# Substitutions in a minibinder against a Gas1-like protein

Target, a Gas1-like protein from Agaricomycetes incertae sedis, possibly a single domain: MFSKSFFASLFVVALSTQAYAHAVISPALGVKGAPVRNDAKKPNANDECGGVNIAQTLATTTPIVANGNSFTATITNFNGGKDGSREIKSLQVDASGTGKSFVKGTVTTNGDAAPAATGTQNIVGSLPAGTQCTGGPNHNLCLVSMTTGGGFGNCVAPLLSTF

Starting binder, 77 residues: DSKEEKKEFMKDLQKLQKEMQKALQNPSEEGMEKAKKMKKRMMKKYAGNEKKREFIMQFYKTHMDDYEDAAAAKLKQ

Co-folded model of the target and the binder:
């Protein structure tokens, strides 16, 4: 009885360390609902949303309603340590929503660089002063690409104004 | 809409967003009922503005789709 319980605990720990090295920033383009490990992407300079079809997904992604030029997203890591960093190292803004005109934004509230465990944390980004979002079917979405210290990331869609 | 009217609508959407995000992170009947009541108050407040009503309904729907997916994922654990 005792040895079987101890052995089962060790088995679960081994599976946990093997499975998770990813982070997702929500609400993510191309992802519905709670993120899972396989939703994580690796943005790069030629593909800032990590392979997501921006034109097809921007209209159906849950937008982030901004407060002024600031927006709050949530980040979920799927393992602890630096590989599961919740710290944003790059934040780029495309006011047109096309993925072709990114400029630098800022991170005003960042996440834990090397969290001890998996979890979810709020982060706050800020768009450049005077940004006018014109993306999406209502011409009011920005596209934002964020990348963590672990090299994972994705795009989100801030909404700065309506009608 | 005037600048003030746009700001007021955005503020109302921010409040609804916060409630929906809380419900998504910790699914519960209480959290969902709070968000539902808030959506209903907004629908009454903007009853005379069809474009704002449609936006509220679509915005709420996208959050409810996310909530349903999160609840389903939690049941698999």
């Amino acid at each position: 009885m005792f040895s079987k319980s101890f052995f089962a605990s060790l088995f679960v720990v081994a599976l946990s360390t093997q499975a998770y090295a990813h982070a997702v920033i929500s609400p993510a383009l191309g992802v519905k609902g709670a993120p899972v490990r396989n939703d994580a992407k690796k943005p790069n300079a030629n593909d800032e949303c990590g392979g997501v079809n921006i034109a097809q997904t921007l209209a159906t992604t849950t937008p982030i309603v901004a407060n002024g030029n600031s927006f709050t997203a949530t980040i979920t890591n799927f393992n602890g340590g630096k590989d599961g960093s919740r710290e944003i190292k790059s934040l780029q803004v495309d006011a047109s929503g096309t993925g072709k005109s990114f400029v630098k934004g800022t991170v005003t509230t960042n996440g834990d660089a090397a969290p001890a465990a998996t979890g979810t944390q709020n982060i706050v980004g800020s768009l450049p002063a005077g940004t006018q979002c014109t993306g999406g079917p209502n011409h009011n979405l920005c596209l934002v690409s964020m990348t963590t210290g672990g090299g994972f990331g994705n795009c989100v869609a801030p909404l700065l104004s309506t009608f | 809409d005037s600048k003030e009217e746009k700001k007021e609508f955005m503020k109302d959407l921010q409040k609804l967003q916060k409630e929906m995000q809380k419900a998504l992170q910790n699914p519960s009947e209480e959290g969902m009922e709070k968000a539902k009541k808030m959506k209903k108050r907004m629908m009454k407040k903007y009853a005379g503005n069809e474009k704002k009503r449609e936006f509220i309904m679509q915005f709420y729907k996208t959050h409810m789709d996310d909530y349903e997916d999160a609840a389903a994922a939690k049941l698999k654990q």

The site consisted mainly of target loops: Gly33, the stretch from Thr62 to Asn67, and the tail from Leu159 to Phe163. The binder met them with helices 1 and 3. All structures and changes in binding described here were computed, not measured. Each variant was made from, and compared with, the best design so far, called the reference.

## 1. Phe55 to Met

Phe55 to Met appeared highly detrimental to predicted binding. In helix 3, the phenyl ring had rested against target Leu159, Thr162 and Phe163. Methionine is also hydrophobic, yet the variant could not be placed reliably, so greasiness alone seemed insufficient.

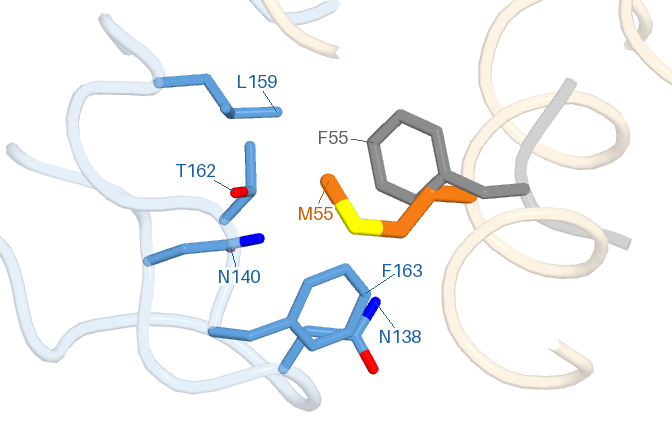
Phe55 to Met near target Leu159, Thr162 and Phe163, with the old side chain gray, the new one orange and target residues blue. The close-ups each come from a single predicted structure, whose polar contacts are dashed; the description keeps to bonds found in a majority of the models.

## 2. Phe55 to His

The prediction for Phe55 to His was a large setback. Histidine offered the target's tail a smaller, more polar ring. No dependable complex emerged, leaving no new contacts to explain the loss.

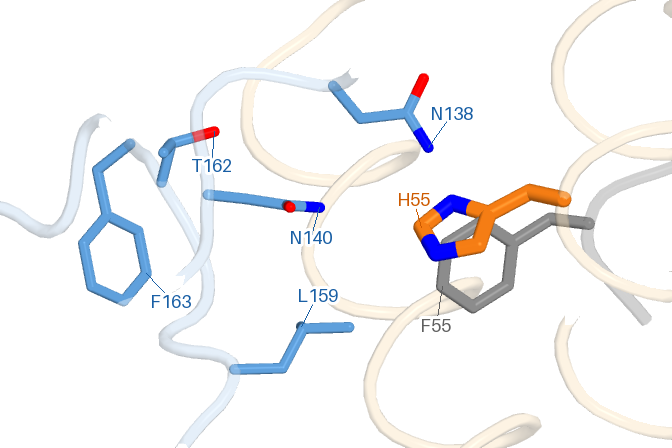
Phe55 to His near target Asn140, Leu159 and Phe163.

## 3. Gln17 to Asn

The Gln17 to Asn change seemed to hurt modelled binding badly. This helix 1 glutamine had packed against target Val65 and hydrogen-bonded to its backbone. Asparagine keeps the amide but is one methylene shorter and may have fallen short, although the pose was too uncertain to tell.

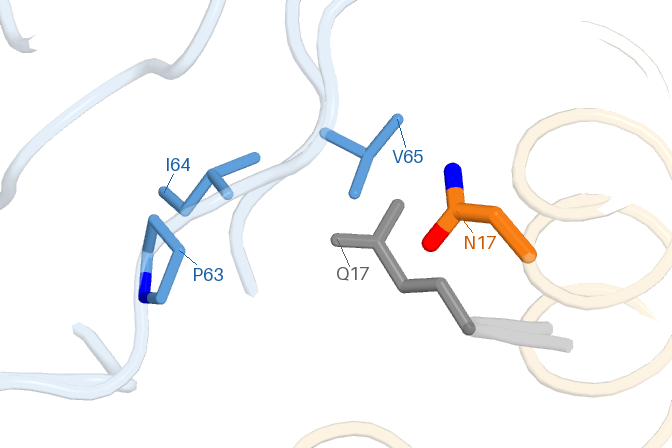
Gln17 to Asn beside target Pro63, Ile64 and Val65.

## 4. Met10 to Leu

After Met10 to Leu, the binder was expected to lose affinity relative to the reference. From helix 1, methionine had lain against target Leu159, Leu160 and Ser161. Leucine gave no trustworthy pose; its shorter, branched chain perhaps followed that surface less well.

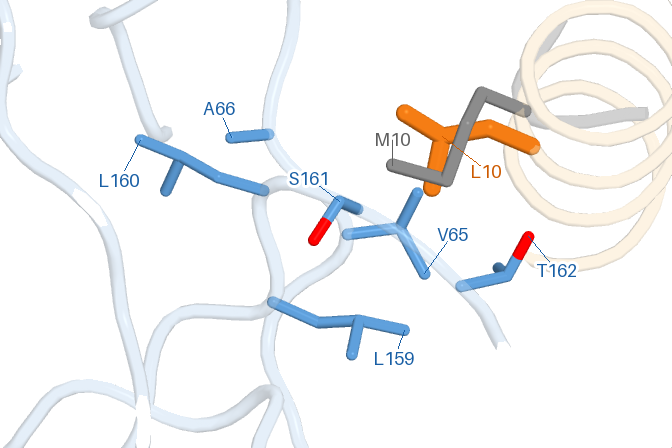
Met10 to Leu beside target Leu159, Leu160 and Ser161.

## 5. Gln17 to Glu

Gln17 to Glu appeared detrimental to computed binding, and the binder's position became uncertain. Glutamate matches glutamine in length, but its charged carboxylate cannot donate a hydrogen bond. Taken with asparagine, this suggested that the backbone around target Val65 called for both reach and a donor.

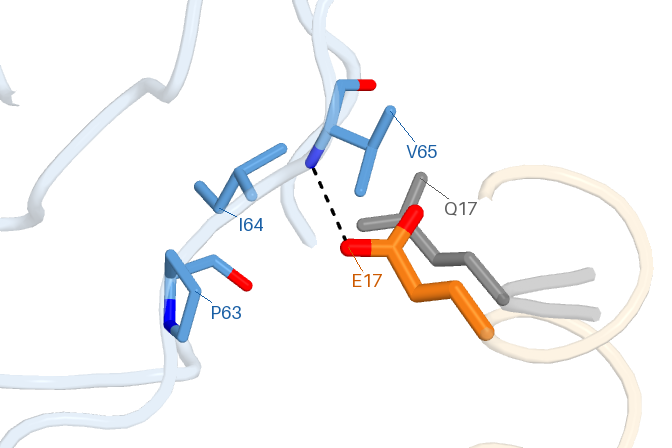
Gln17 to Glu beside target Pro63, Ile64 and Val65.

## 6. Phe55 to Ser

The prediction for Phe55 to Ser was an improvement, and the variant became the reference. Serine gave up the ring's packing and hydrogen-bonded to target Asn140. Target Thr162 and Phe163 parted from binder Phe9, but binder Lys6 now packed against Thr162 and bonded to its backbone, while binder Asp1 met Phe163. A small hydroxyl side chain may have allowed a fit that the bulkier methionine and histidine could not.

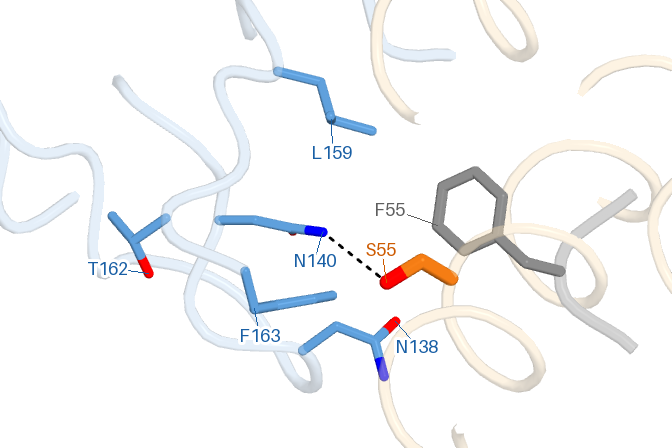
Phe55 to Ser near target Asn138, Asn140 and Phe163.

## 7. Phe9 to Met and Thr62 to His

Together, Phe9 to Met and Thr62 to His seemed to hurt predicted binding severely. In the reference, binder Phe9 in helix 1 touched target Ser161. Binder Thr62 in helix 3 nestled against target Thr60 through Pro63, its backbone hydrogen-bonding to the target's own Thr62. The variant had no reliable pose and could not show which substitution was responsible.

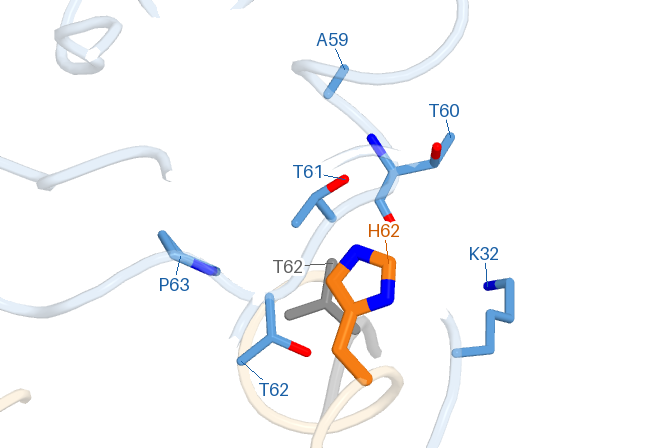
Binder Thr62 to His against target Thr60, Thr61, Thr62 and Pro63.

## 8. Gln21 to Phe

After Gln21 to Phe, the binder was expected to have far lower affinity than the reference. This helix 1 glutamine had made no lasting contact with the target, and the aromatic variant could not be positioned with confidence. The contacts offered no explanation.

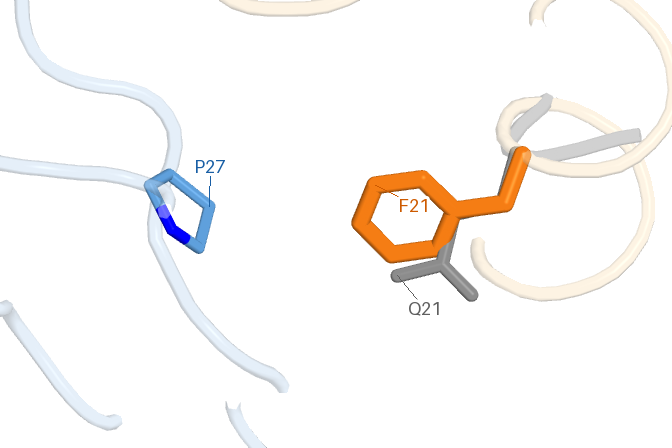
Gln21 to Phe near target Pro27, with the variant laid onto the earlier design's pose.

## 9. Thr62 to His

Binder Thr62 to His, on its own, appeared highly detrimental to modelled binding. The complex was again poorly defined, so this substitution sufficed for a large loss without Phe9 to Met. Threonine had sat close against target Thr60 through Pro63, probably leaving too little room for an imidazole ring.

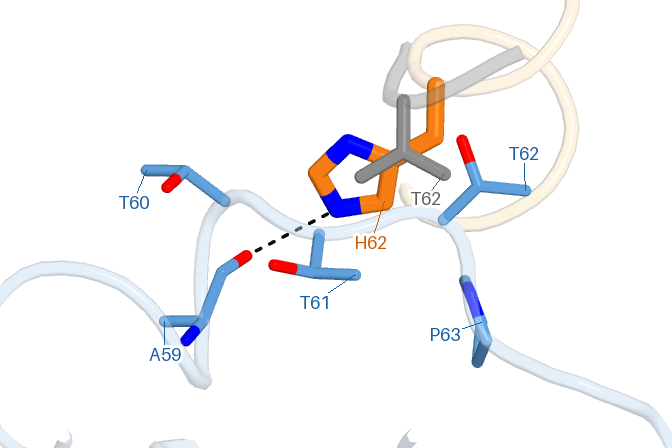
Binder Thr62 to His against the target segment from Ala59 to Pro63.

## 10. Lys6 to Arg

The prediction for Lys6 to Arg was an improvement, and it was carried forward. Arginine, in helix 1, kept lysine's packing against target Thr162 and Phe163 but not the bond to the Thr162 backbone. Binder Asp66 also stopped packing against target Gly33. These losses did not explain the gain, though the flat guanidinium group may have suited the aromatic Phe163.

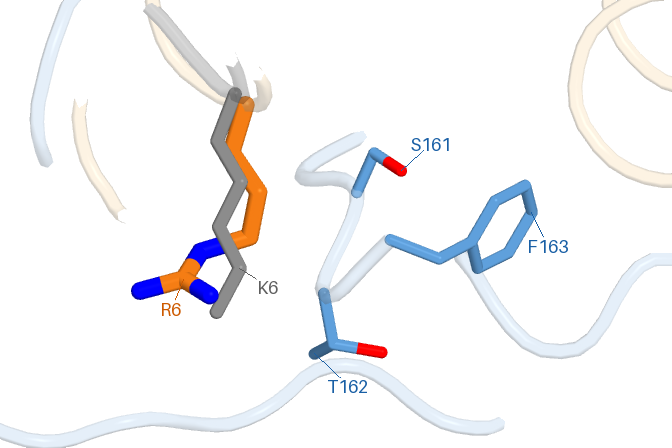
Lys6 to Arg beside target Ser161, Thr162 and Phe163.

## 11. Asp1 to Ser and Met10 to Ser

Combining Asp1 to Ser with Met10 to Ser seemed to hurt computed binding greatly. Asp1, at the binder's amino terminus, had touched target Phe163, while Met10 had spanned target Ala66 and Leu159 through Ser161. No convincing pose remained. Losing methionine's long hydrophobic chain was a plausible cause, but neither substitution was tested alone.

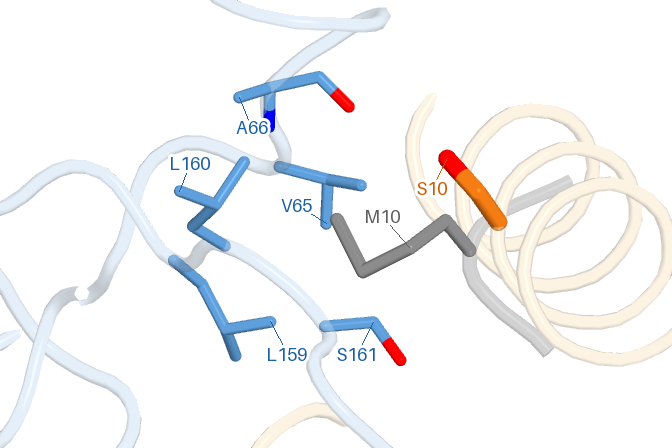
Met10 to Ser near target Ala66, Leu159, Leu160 and Ser161.

## 12. Glu54 to Leu

After Glu54 to Leu, predicted affinity stayed about level with the reference, which was retained. Both side chains only grazed target Asn138 from helix 3, so removing the charge apparently mattered little.

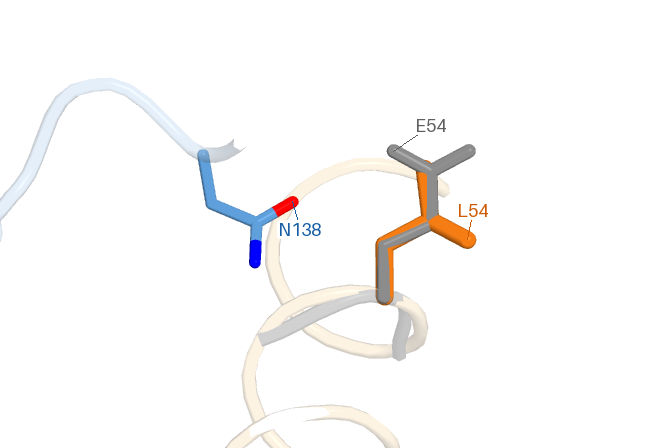
Glu54 to Leu near target Asn138.

## 13. Gln25 to Glu

Gln25 to Glu appeared inconsequential for modelled binding and was not kept. Neither residue engaged the target persistently from this helix 1 position, and the added charge presumably faced solvent.

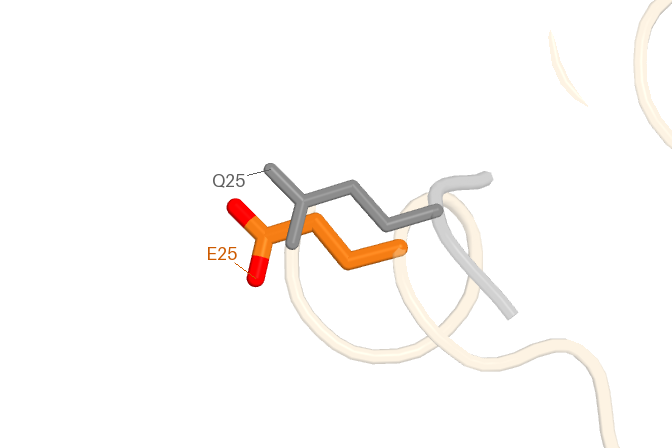
Gln25 to Glu, with no target residue close enough to be drawn.

## 14. Phe59 to Leu and Ala73 to Met

The prediction for Phe59 to Leu with Ala73 to Met was a large improvement, and both helix 3 substitutions entered the reference. Leucine preserved the packing against target Pro63 and Val65, while position 73 had no stable contact before or after. Binder Gln17 gained a hydrogen bond to the backbone of target Pro63, and binder Gln58 exchanged its bond to the target Ala59 backbone for bonds to target Asn138 and Asn140. The smaller leucine may have let the helices settle differently, but its contribution could not be separated from methionine's.

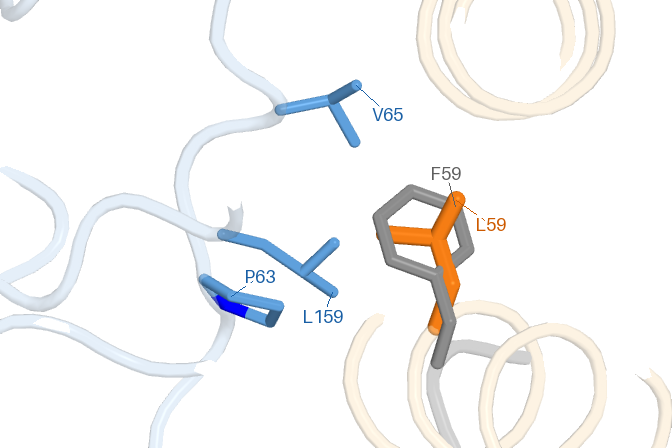
Phe59 to Leu beside target Pro63, Val65 and Leu159.

## 15. Met10 to His

The Met10 to His change seemed to hurt predicted binding sharply. Histidine hydrogen-bonded to the backbones of target Ala66 and Ser161 and still touched Leu160 and Ser161, but it lost methionine's packing against Ala66 and Leu159. The new polar bonds apparently did not repay the lost hydrophobic contact.

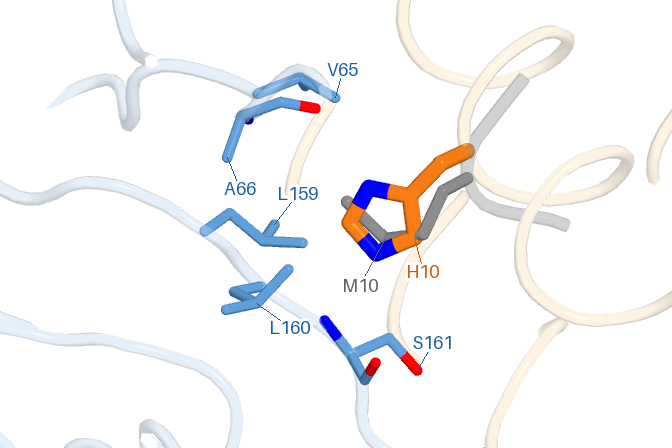
Met10 to His near target Ala66, Leu159, Leu160 and Ser161.

## 16. Met10 to Ile

After Met10 to Ile, expected affinity fell far below that of the reference. Isoleucine merely brushed target Val65, Ala66, Asn67 and Ser161, and binder Gln14 lost its hold on target Ala66 and Asn67. As with leucine, a branched hydrophobe seemed unable to match methionine's reach and flexibility.

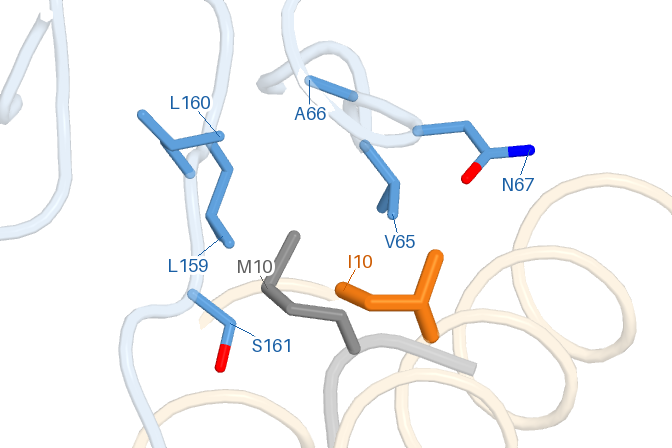
Met10 to Ile near target Val65, Ala66, Asn67 and Ser161.

## 17. Glu54 to Ile

Glu54 to Ile appeared inconsequential for computed binding, so glutamate stayed. Isoleucine packed against target Asn138, which glutamate had only skimmed, but a hydrocarbon chain probably gained little from that polar neighbor.

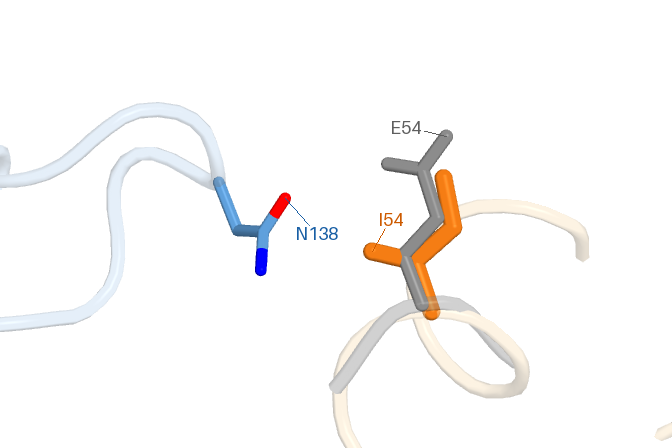
Glu54 to Ile beside target Asn138.

## 18. Gln21 to Phe and Asp66 to Met

The prediction for Gln21 to Phe with Asp66 to Met was a setback. Position 21 remained out of steady contact. In helix 3, Asp66 had hydrogen-bonded to target Thr62 and the Gly33 backbone, whereas methionine only packed against Gly33.

Binder Gln17 lost its bond to target Pro63, and binder Gln58 left target Asn138 and Asn140 for the backbones of target Leu58 and Thr61. Binder Leu13 gained packing against target Leu159. The disrupted polar network may have been costly, but Gln21 to Phe had fared poorly in an earlier reference, so the loss could not be assigned to Asp66 to Met.

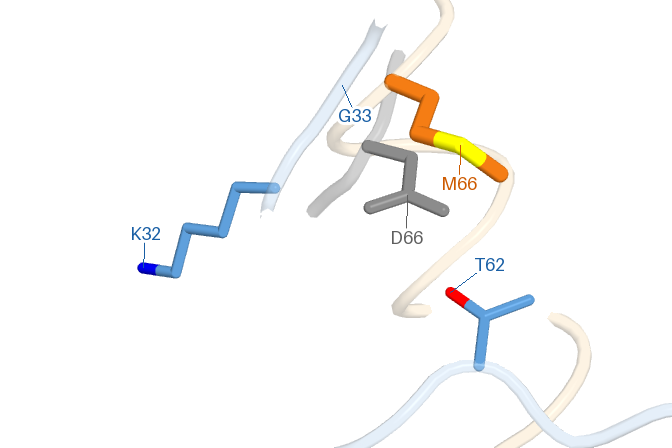
Asp66 to Met near target Lys32, Gly33 and Thr62.

## 19. Gln14 to Ser

The Gln14 to Ser change seemed to do almost nothing to predicted binding and was not adopted. From helix 1, glutamine had packed against target Val65 and Asn67 and bonded to the Ala66 backbone, while serine only just reached Val65. Those interactions apparently contributed little overall.

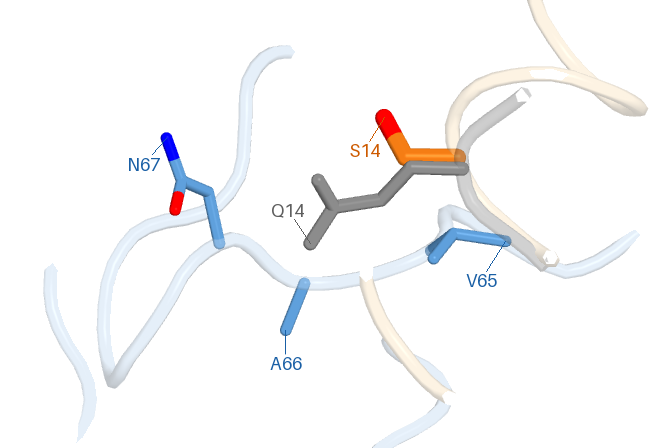
Gln14 to Ser near target Val65, Ala66 and Asn67.

## The final design and the target's preferences

The best design was variant 14, carrying Lys6 to Arg, Phe55 to Ser, Phe59 to Leu and Ala73 to Met. Its interface was modelled with confidence, and it was predicted to bind far better than the starting design.

Final sequence: DSKEERKEFMKDLQKLQKEMQKALQNPSEEGMEKAKKMKKRMMKKYAGNEKKRESIMQLYKTHMDDYEDAAAMKLKQ

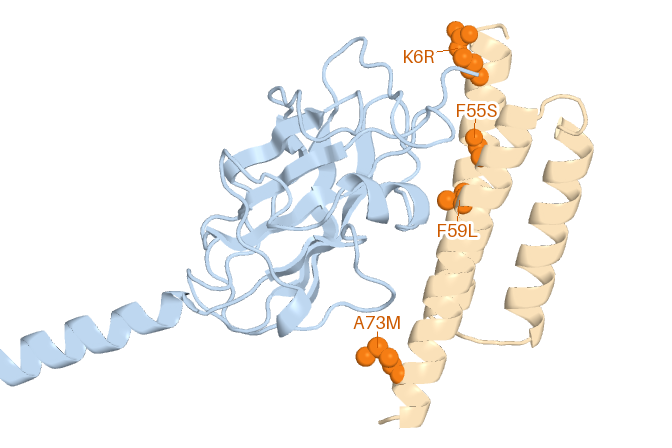
The final complex, with the target pale blue, the binder pale orange and side chains that differ from the start shown as orange spheres.

On binder helix 1, the predictions favored arginine at 6 against the target's tail, a long, unbranched methionine at 10 between target Ala66 and Leu159 through Ser161, and a full-length glutamine amide at 17 for the backbone of target Pro63 and Val65.

On helix 3, they favored a small serine at 55 facing target Asn140 and a compact threonine at 62. Leucine at 59 suited target Pro63 and Val65, although it was tested only alongside Met73. Binder Gln58 and Asp66 supplied hydrogen bonds, and binder Asp65 formed a salt bridge with target Lys32, but none was varied alone.

Binder positions 14, 25 and 54 tolerated the substitutions tried. The predictions argued against branched or polar residues at 10, a shorter or acidic residue at 17, phenylalanine at 21, methionine or histidine at 55, and histidine at 62.